# Reshaping a minibinder for a Paenibacillus GIY-YIG protein

A leucine on a loop, flanked by lysines, marked the binding site on this target, a GIY-YIG nuclease family protein from Paenibacillus. The starting design was a helical minibinder of 94 residues. All structures and binding effects below were computed, and none was tested experimentally.

Target sequence: MFTIKDELLSMIRVAGVKVLDEQIQVENRGNPHKLTKLNGKIVVYTFSYEGQHLKIGKAGPKSAARVNSHHYDPDSSMSNLSKSILGDTDFELYALSKSTVGEWIKNNTERIDILIDYQLGIFILNFVEAYLHLKFQPKYEGYEGQRRK

Starting binder: SNADVFIRFYSAEEILELSPEDLEDVGEDFGVTPKQVSKESEEYFKSLDKEDQKNAFAEILDQLREEAEAGADDATKKESFARLLAAHMVIRSN

Co-folded model of the target and the binder:
């Protein structure tokens, strides 16, 4: 986990951008997932199940409600982690429903947050998101056909 | 809304751990700003001991949850959240 931090810092510095070690923090939310504290930071976060990454999200500094609810609530949007899981035949054995999937995610997935100082800006946020997509190739992003064949 | 889901998905203890900045961000989804927190509310919560402050916070959160579930209008939920924010400010200043 801290190796993701070292990789990010190294790549940002190779690109000629100044970054302090403390400006990027990688945090595991635990089991069950603990509430994410933004404190004015921007965030990229990833969910995995049994080592397979499922979904990557990002959010700005005024997103405390969104980062803590969006992917756990199938009614929050048309396309989020909980809806993807409800529609995925690989999870049918758990008999999940709209009322149970959020708690299941809190207790059965690993969530990693990459908290980024706001002053590093949108280009760094987008870079980190792209890096995680390349590194983890999540099931429900860039691989939509894999979930809905 | 995300804010309505947030208040039901986490315990009072977890929500208390938020910084004032993060809870204020949730409050913006309810239309509440820190400037709308009354001094009367803050003085009331300051008069309570620490255990009673936490109990009051939890009670206000329960009231807000009931209001959201019952479909209360925006003004009612906004008032309850402003009280929640006042209690939070006092507890975090200890």
């Amino acid at each position: 986990m801290f190796t993701i931090k070292d990789e990010l810092l190294s790549m940002i510095r190779v690109a000629g951008v100044k970054v302090l070690d403390e400006q990027i923090q990688v945090e595991n939310r635990g089991n069950p997932h603990k509430l994410t504290k933004l404190n004015g930071k921007i965030v990229v976060y990833t969910f995995s199940y049994e080592g397979q990454h499922l979904k990557i999200g990002k959010a700005g500094p005024k997103s405390a409600a969104r980062v803590n609810s969006h992917h756990y609530d199938p009614d929050s949007s048309m396309s989020n982690l909980s809806k993807s899981i409800l529609g995925d035949t690989d999870f049918e054995l758990y008999a999940l429903s709209k009322s149970t999937v959020g708690e299941w995610i809190k207790n059965n997935t690993e969530r990693i947050d990459i908290l980024i100082d706001y002053q590093l800006g949108i280009f760094i946020l987008n870079f980190v998101e792209a890096y995680l997509h390349l590194k983890f190739q999540p099931k429900y992003e860039g691989y939509e056909g894999q979930r809905r064949k | 809304s995300n804010a309505d889901v947030f208040i039901r998905f986490y315990s009072a203890e977890e929500i208390l751990e938020l910084s004032p900045e993060d809870l204020e961000d949730v409050g913006e989804d309810f239309g509440v700003t820190p400037k709308q927190v009354s001094k009367e509310s803050e003085e009331y919560f300051k008069s309570l001991d620490k255990e009673d402050q936490k109990n009051a916070f939890a009670e206000i959160l329960d009231q807000l949850r009931e209001e959201a579930e019952a479909g209360a209008d925006d003004a009612t939920k906004k008032e309850s959240f402003a009280r929640l924010l006042a209690a939070h400010m006092v507890i975090r200043s200890n």

That leucine, the target's L35, met the binder's F6, Y10, E14 and L18. The binder's first helix lay along target residues A65 to D73, while its third reached L38, N39, K62 and A64. Each variant was made from, and compared with, the best design so far, called the parent.

1. Introducing F6->I, F9->H and D22->E gave much looser predicted binding. In the parent, F6 lay against the target's L35 and N68, F9 against Y72, G102 and K106, and D22 hydrogen-bonded to the backbone of L38 and N39. The variant could not be placed reliably, so its contacts were unknown and no single mutation could be blamed.

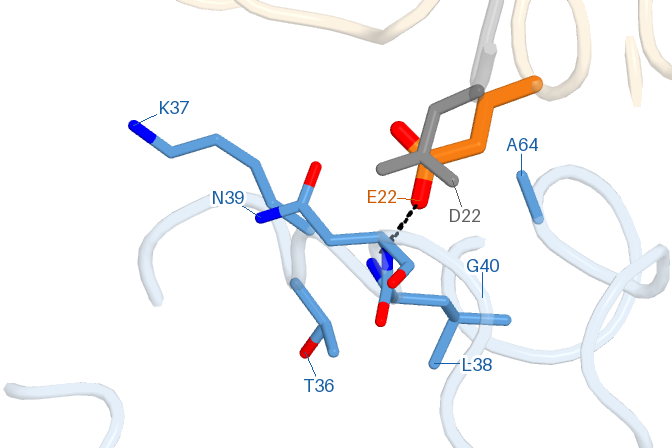
D22->E near target residues L38, N39 and A64, with the old side chain in gray, the new one in orange and the target's residues in blue. The close-ups each come from a single predicted structure, whose polar contacts are dashed; the text counts only contacts that most of the models share.

2. With V5->T, F9->M and L18->K, the binder was expected to bind far less tightly. V5 had touched the target's S69 and D73, and L18 its L35 and K37. No dependable pose emerged, but a new lysine beside the target's K37 may have brought like charges together.

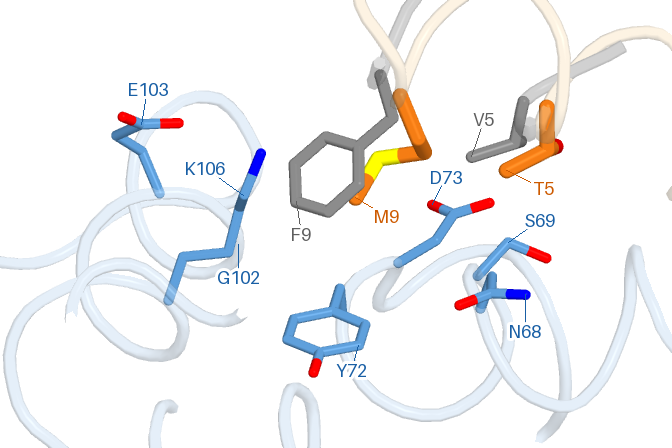
F9->M and V5->T overlaid on the parent's pose, by target residues S69, Y72, D73 and K106.

3. The F9->S, E14->W and E28->N variant was predicted to bind much worse. Its placement was uncertain. Serine could hardly have covered the target's Y72 as F9 did, tryptophan may have crowded L35, and neutral asparagine could not keep E28's salt bridge to the target's K62.

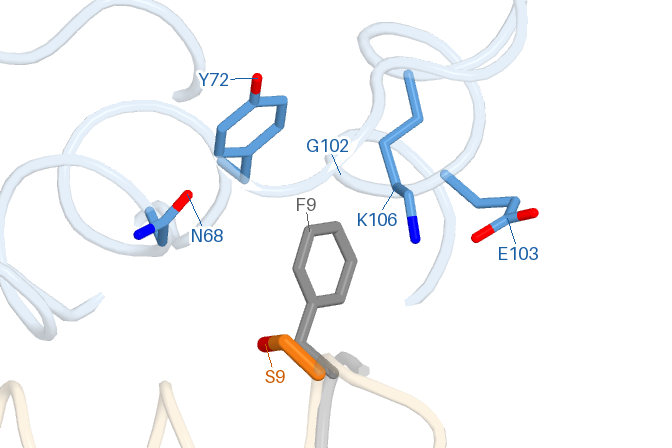
F9->S overlaid on the parent's pose, by target residues Y72, G102 and K106.

4. Carrying D25->S, the design was predicted to be a stronger binder than the parent. Like the aspartate, this third-helix serine rested against the target's K62, but it also hydrogen-bonded to the backbone of A64. A hydroxyl can both donate and accept hydrogen bonds, which plausibly suited that stretch of backbone. This variant became the parent.

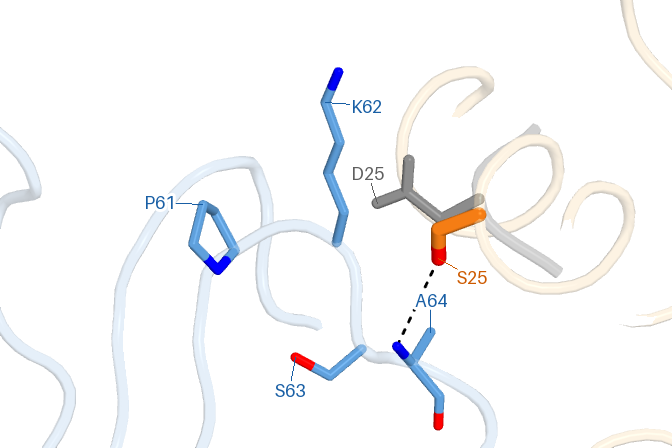
D25->S beside target residues K62 and A64.

5. Introducing D4->E, F6->M and F9->L into the first helix gave tighter predicted binding. M6 kept the target's L35 and N68 but let go of A65, while L9 kept Y72 and K106 but lost G102. Position 4 made no lasting contact either way. Elsewhere, the binder's E14 gained a hydrogen bond to the L35 backbone, while its N2, Y10 and S25 lost theirs to S76, N68 and A64, respectively. Slimmer side chains may have helped the binder settle against the L35 loop, though the contacts did not fully explain the gain. All three mutations were carried forward.

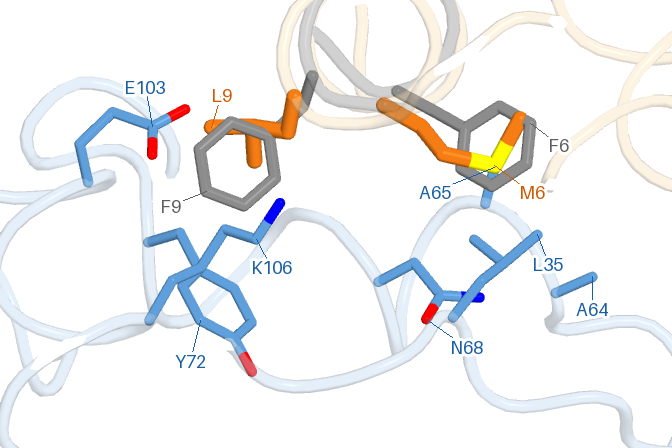
F9->L and F6->M among target residues L35, N68, Y72 and K106.

6. With N2->T, V5->H and Y10->T, the binder was expected to bind far less tightly. T2 kept a backbone hydrogen bond to the target's S69 but lost the side-chain bond and the contact with R66. H5 bonded to S69 and lay against Y72 and D73. T10 reached only L35, where tyrosine had also spanned N68 and K106. What the shorter side chains gave up probably outweighed what histidine added.

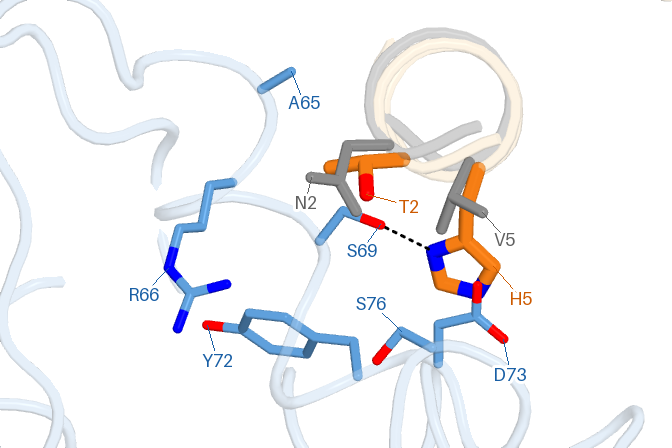
N2->T and V5->H by target residues A65, R66, S69, Y72 and D73.

7. The A3->L, M6->N and D22->Y variant was predicted to bind much worse. A3 had only grazed the target's A65, and the new contacts could not be modeled with confidence. Polar asparagine may have been a poor partner for the target's L35, and tyrosine too bulky for D22's place against L38 and A64.

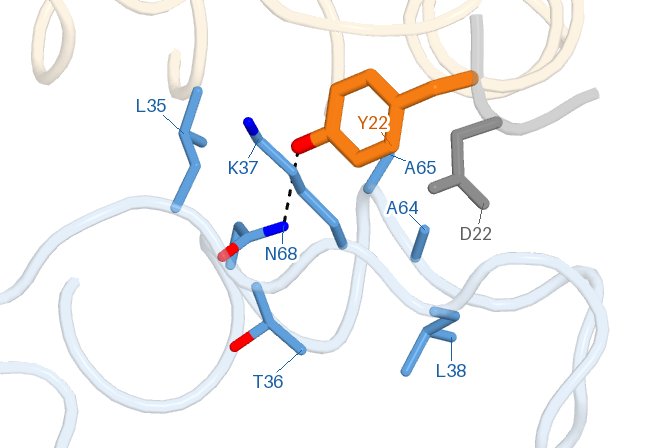
D22->Y near target residues K37, L38 and A64.

8. Carrying L18->F, E42->L and D74->A, the design was modeled as a stronger binder than the parent. The binder's loop residue L18 had by then touched only the target's L35, whereas F18 also reached K37 and A64. The binder's Y10 picked up K34 as well. A broad ring can cover both a leucine and a lysine's hydrocarbon stem, making F18 the likeliest contributor, although it was not tested alone here. Positions 42 and 74 had no persistent target contact before or after. This variant became the parent.

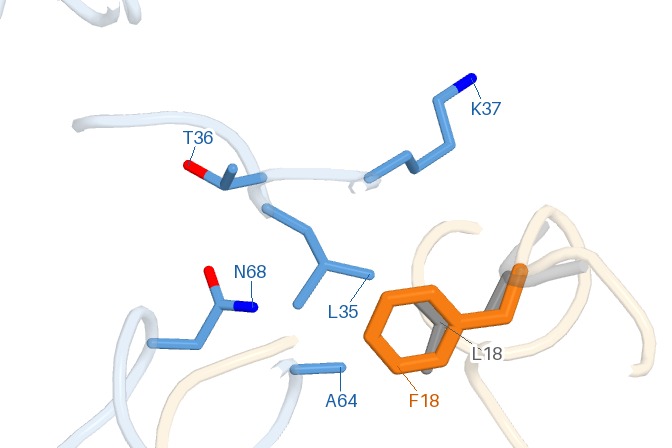
L18->F among target residues L35, K37 and A64.

9. Introducing V5->L, M6->N and I15->T gave much looser predicted binding. In the parent, V5 sat against the target's S69 and D73, M6 leaned on L35 and N68, and I15 just brushed L35. The variant had no trustworthy pose, but making that leucine's surroundings more polar was one possible cause.

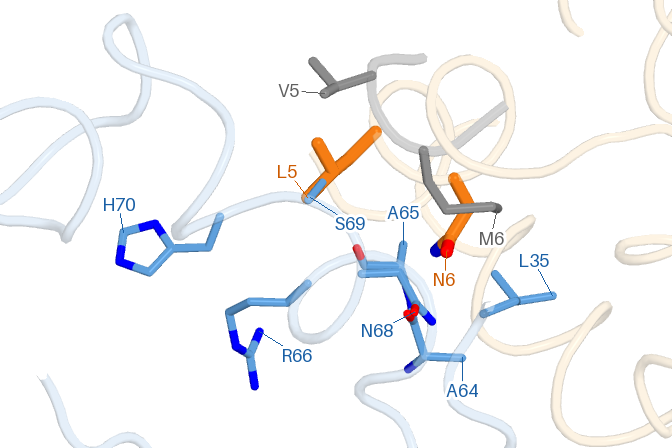
V5->L and M6->N overlaid on the parent's pose, by target residues L35, N68 and S69.

10. With A3->L, V5->H and D22->N, the binder was expected to bind far less tightly. Its position on the target was unresolved. Asparagine resembles aspartate in shape but lacks its charge, which may have weakened the bonds to the target's L38 and N39 backbone. The larger residues in the first helix could equally have been responsible.

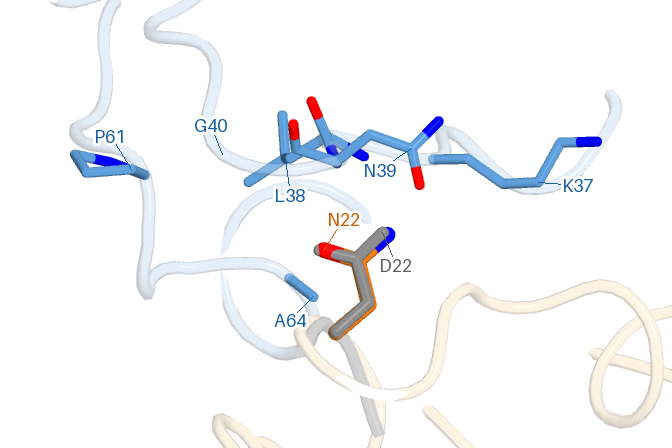
D22->N overlaid on the parent's pose, by target residues L38, N39 and A64.

11. The N2->Q, L9->W and D29->L variant was predicted to bind much worse. N2 had bonded to the target's S69, L9 had rested on Y72, and D29 had skimmed A65. No reliable complex was obtained. Glutamine's extra length or tryptophan's bulk may have unseated the first helix.

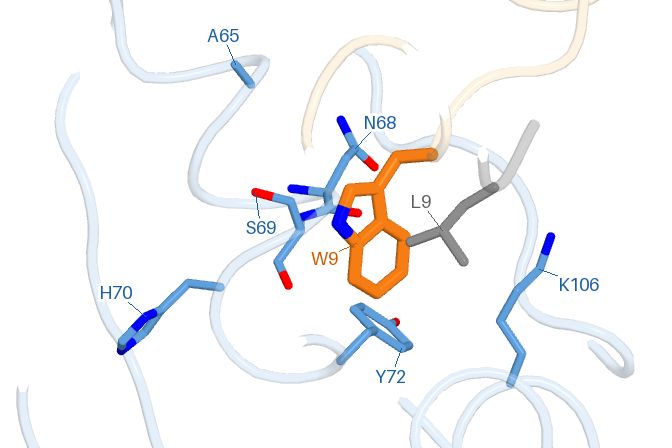
L9->W overlaid on the parent's pose, by target residues N68, Y72 and K106.

12. Carrying F18->V alone, the design was predicted to be a far weaker binder than the parent. Valine still touched the target's L35 but fell short of K37 and A64. The effect spread: the binder's M6 shifted from L35 to A65, and E14 lost both its packing and its hydrogen bond to L35. This suggested that a large side chain at position 18 also kept its neighbors seated.

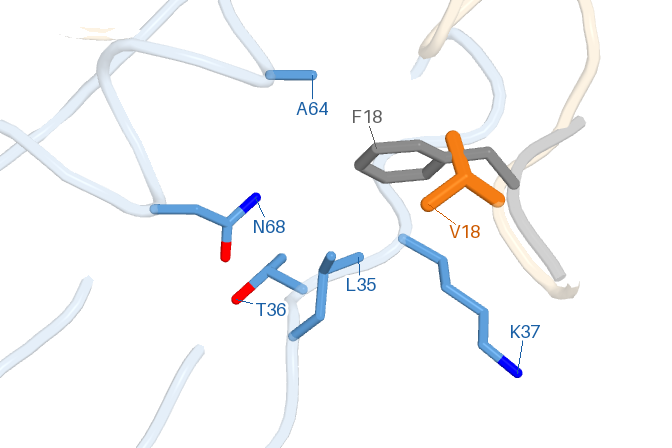
F18->V among target residues L35, K37 and A64.

13. Introducing Y10->W, E14->R and D22->S gave much looser predicted binding. Y10 had bridged the target's K34, L35, N68 and K106, while E14 and D22 held the backbone of the L35 loop. The new pose was uncertain, but removing both acids and adding an arginine probably suited this lysine-rich loop poorly.

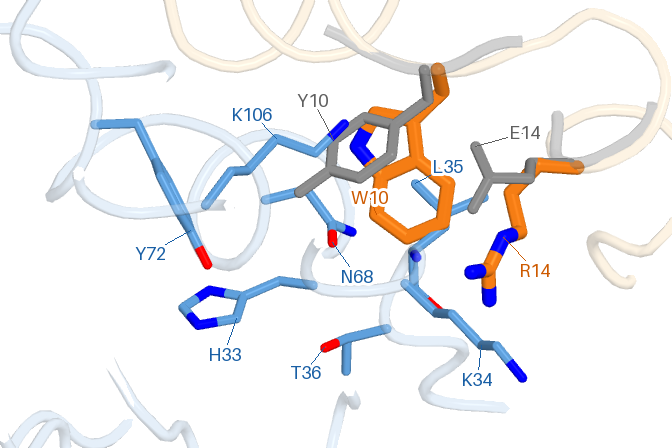
Y10->W and E14->R overlaid on the parent's pose, by target residues K34, L35, N68 and K106.

14. With M6->F, restoring the starting residue, the binder was expected to bind far less tightly. Phenylalanine touched the target's L35 and N68, just as methionine had. However, the binder's E14 lost its bond to the L35 backbone while S25 regained its bond to A64, reversing shifts seen in variant 5. Flexible methionine seemed to allow a fit against the loop that the rigid ring did not.

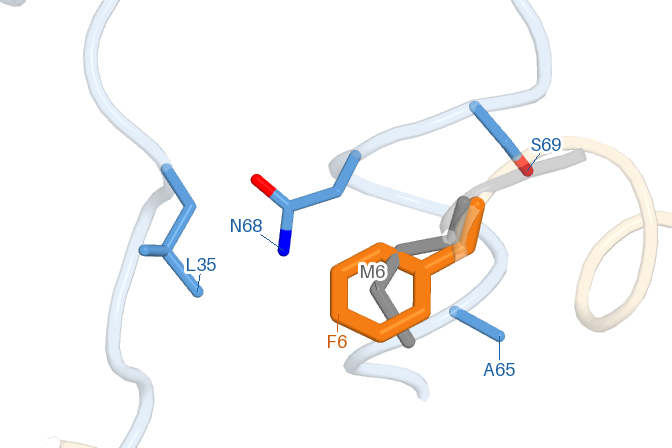
M6->F beside target residues L35, A65 and N68.

15. The M6->L, L9->Y and D22->H variant was predicted to bind much worse. It altered the residues facing the target's L35, Y72 and L38 at once, and yielded no convincing pose. Branching at position 6, bulk at 9 and the loss of the carboxylate at 22 were all possible causes.

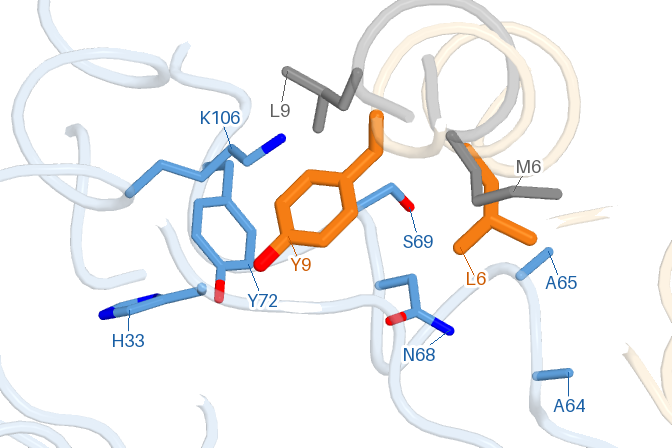
L9->Y and M6->L overlaid on the parent's pose, by target residues L35, N68, Y72 and K106.

The best design overall was variant 8, which carried D4->E, F6->M, F9->L, L18->F, D25->S, E42->L and D74->A. Its interface was modeled with confidence, and it was predicted to bind far better than the starting design.

Final binder: SNAEVMIRLYSAEEILEFSPEDLESVGEDFGVTPKQVSKESLEYFKSLDKEDQKNAFAEILDQLREEAEAGADAATKKESFARLLAAHMVIRSN

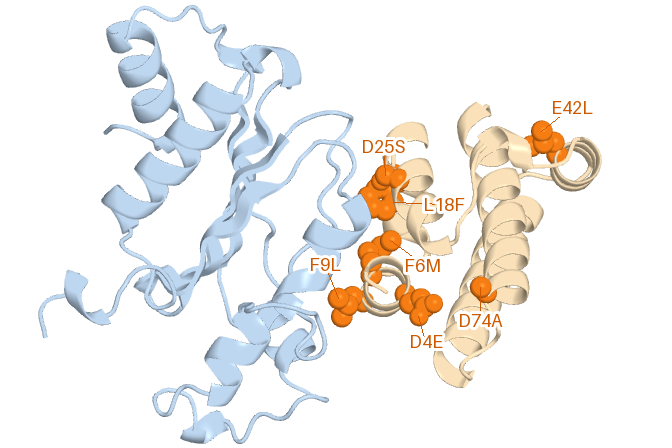
The whole final complex, with the target in pale blue, the binder in pale orange and the side chains that differ from the start as orange spheres.

The predictions favored a binder that enclosed the target's L35 and hydrogen-bonded to the nearby backbone. Single mutations gave the clearest evidence. Binder position 18 did better with a broad phenylalanine than with valine, position 6 with flexible methionine than with phenylalanine, and position 25 with serine than with aspartate.

The remaining preferences were less certain, because those mutations came in groups. Along the target's loop, the favored design kept the acidic E14 and D22 for backbone hydrogen bonds, with Y10 reaching from L35 to N68 and K106. Its first helix set the polar N2 and compact V5 against the target's S69, and the hydrophobic L9 against Y72. The predictions argued for keeping D22, since every variant that replaced it fared much worse, and for avoiding a small residue at position 18, a ring or polar amide at 6, and added positive charge beside the target's lysine-rich loop.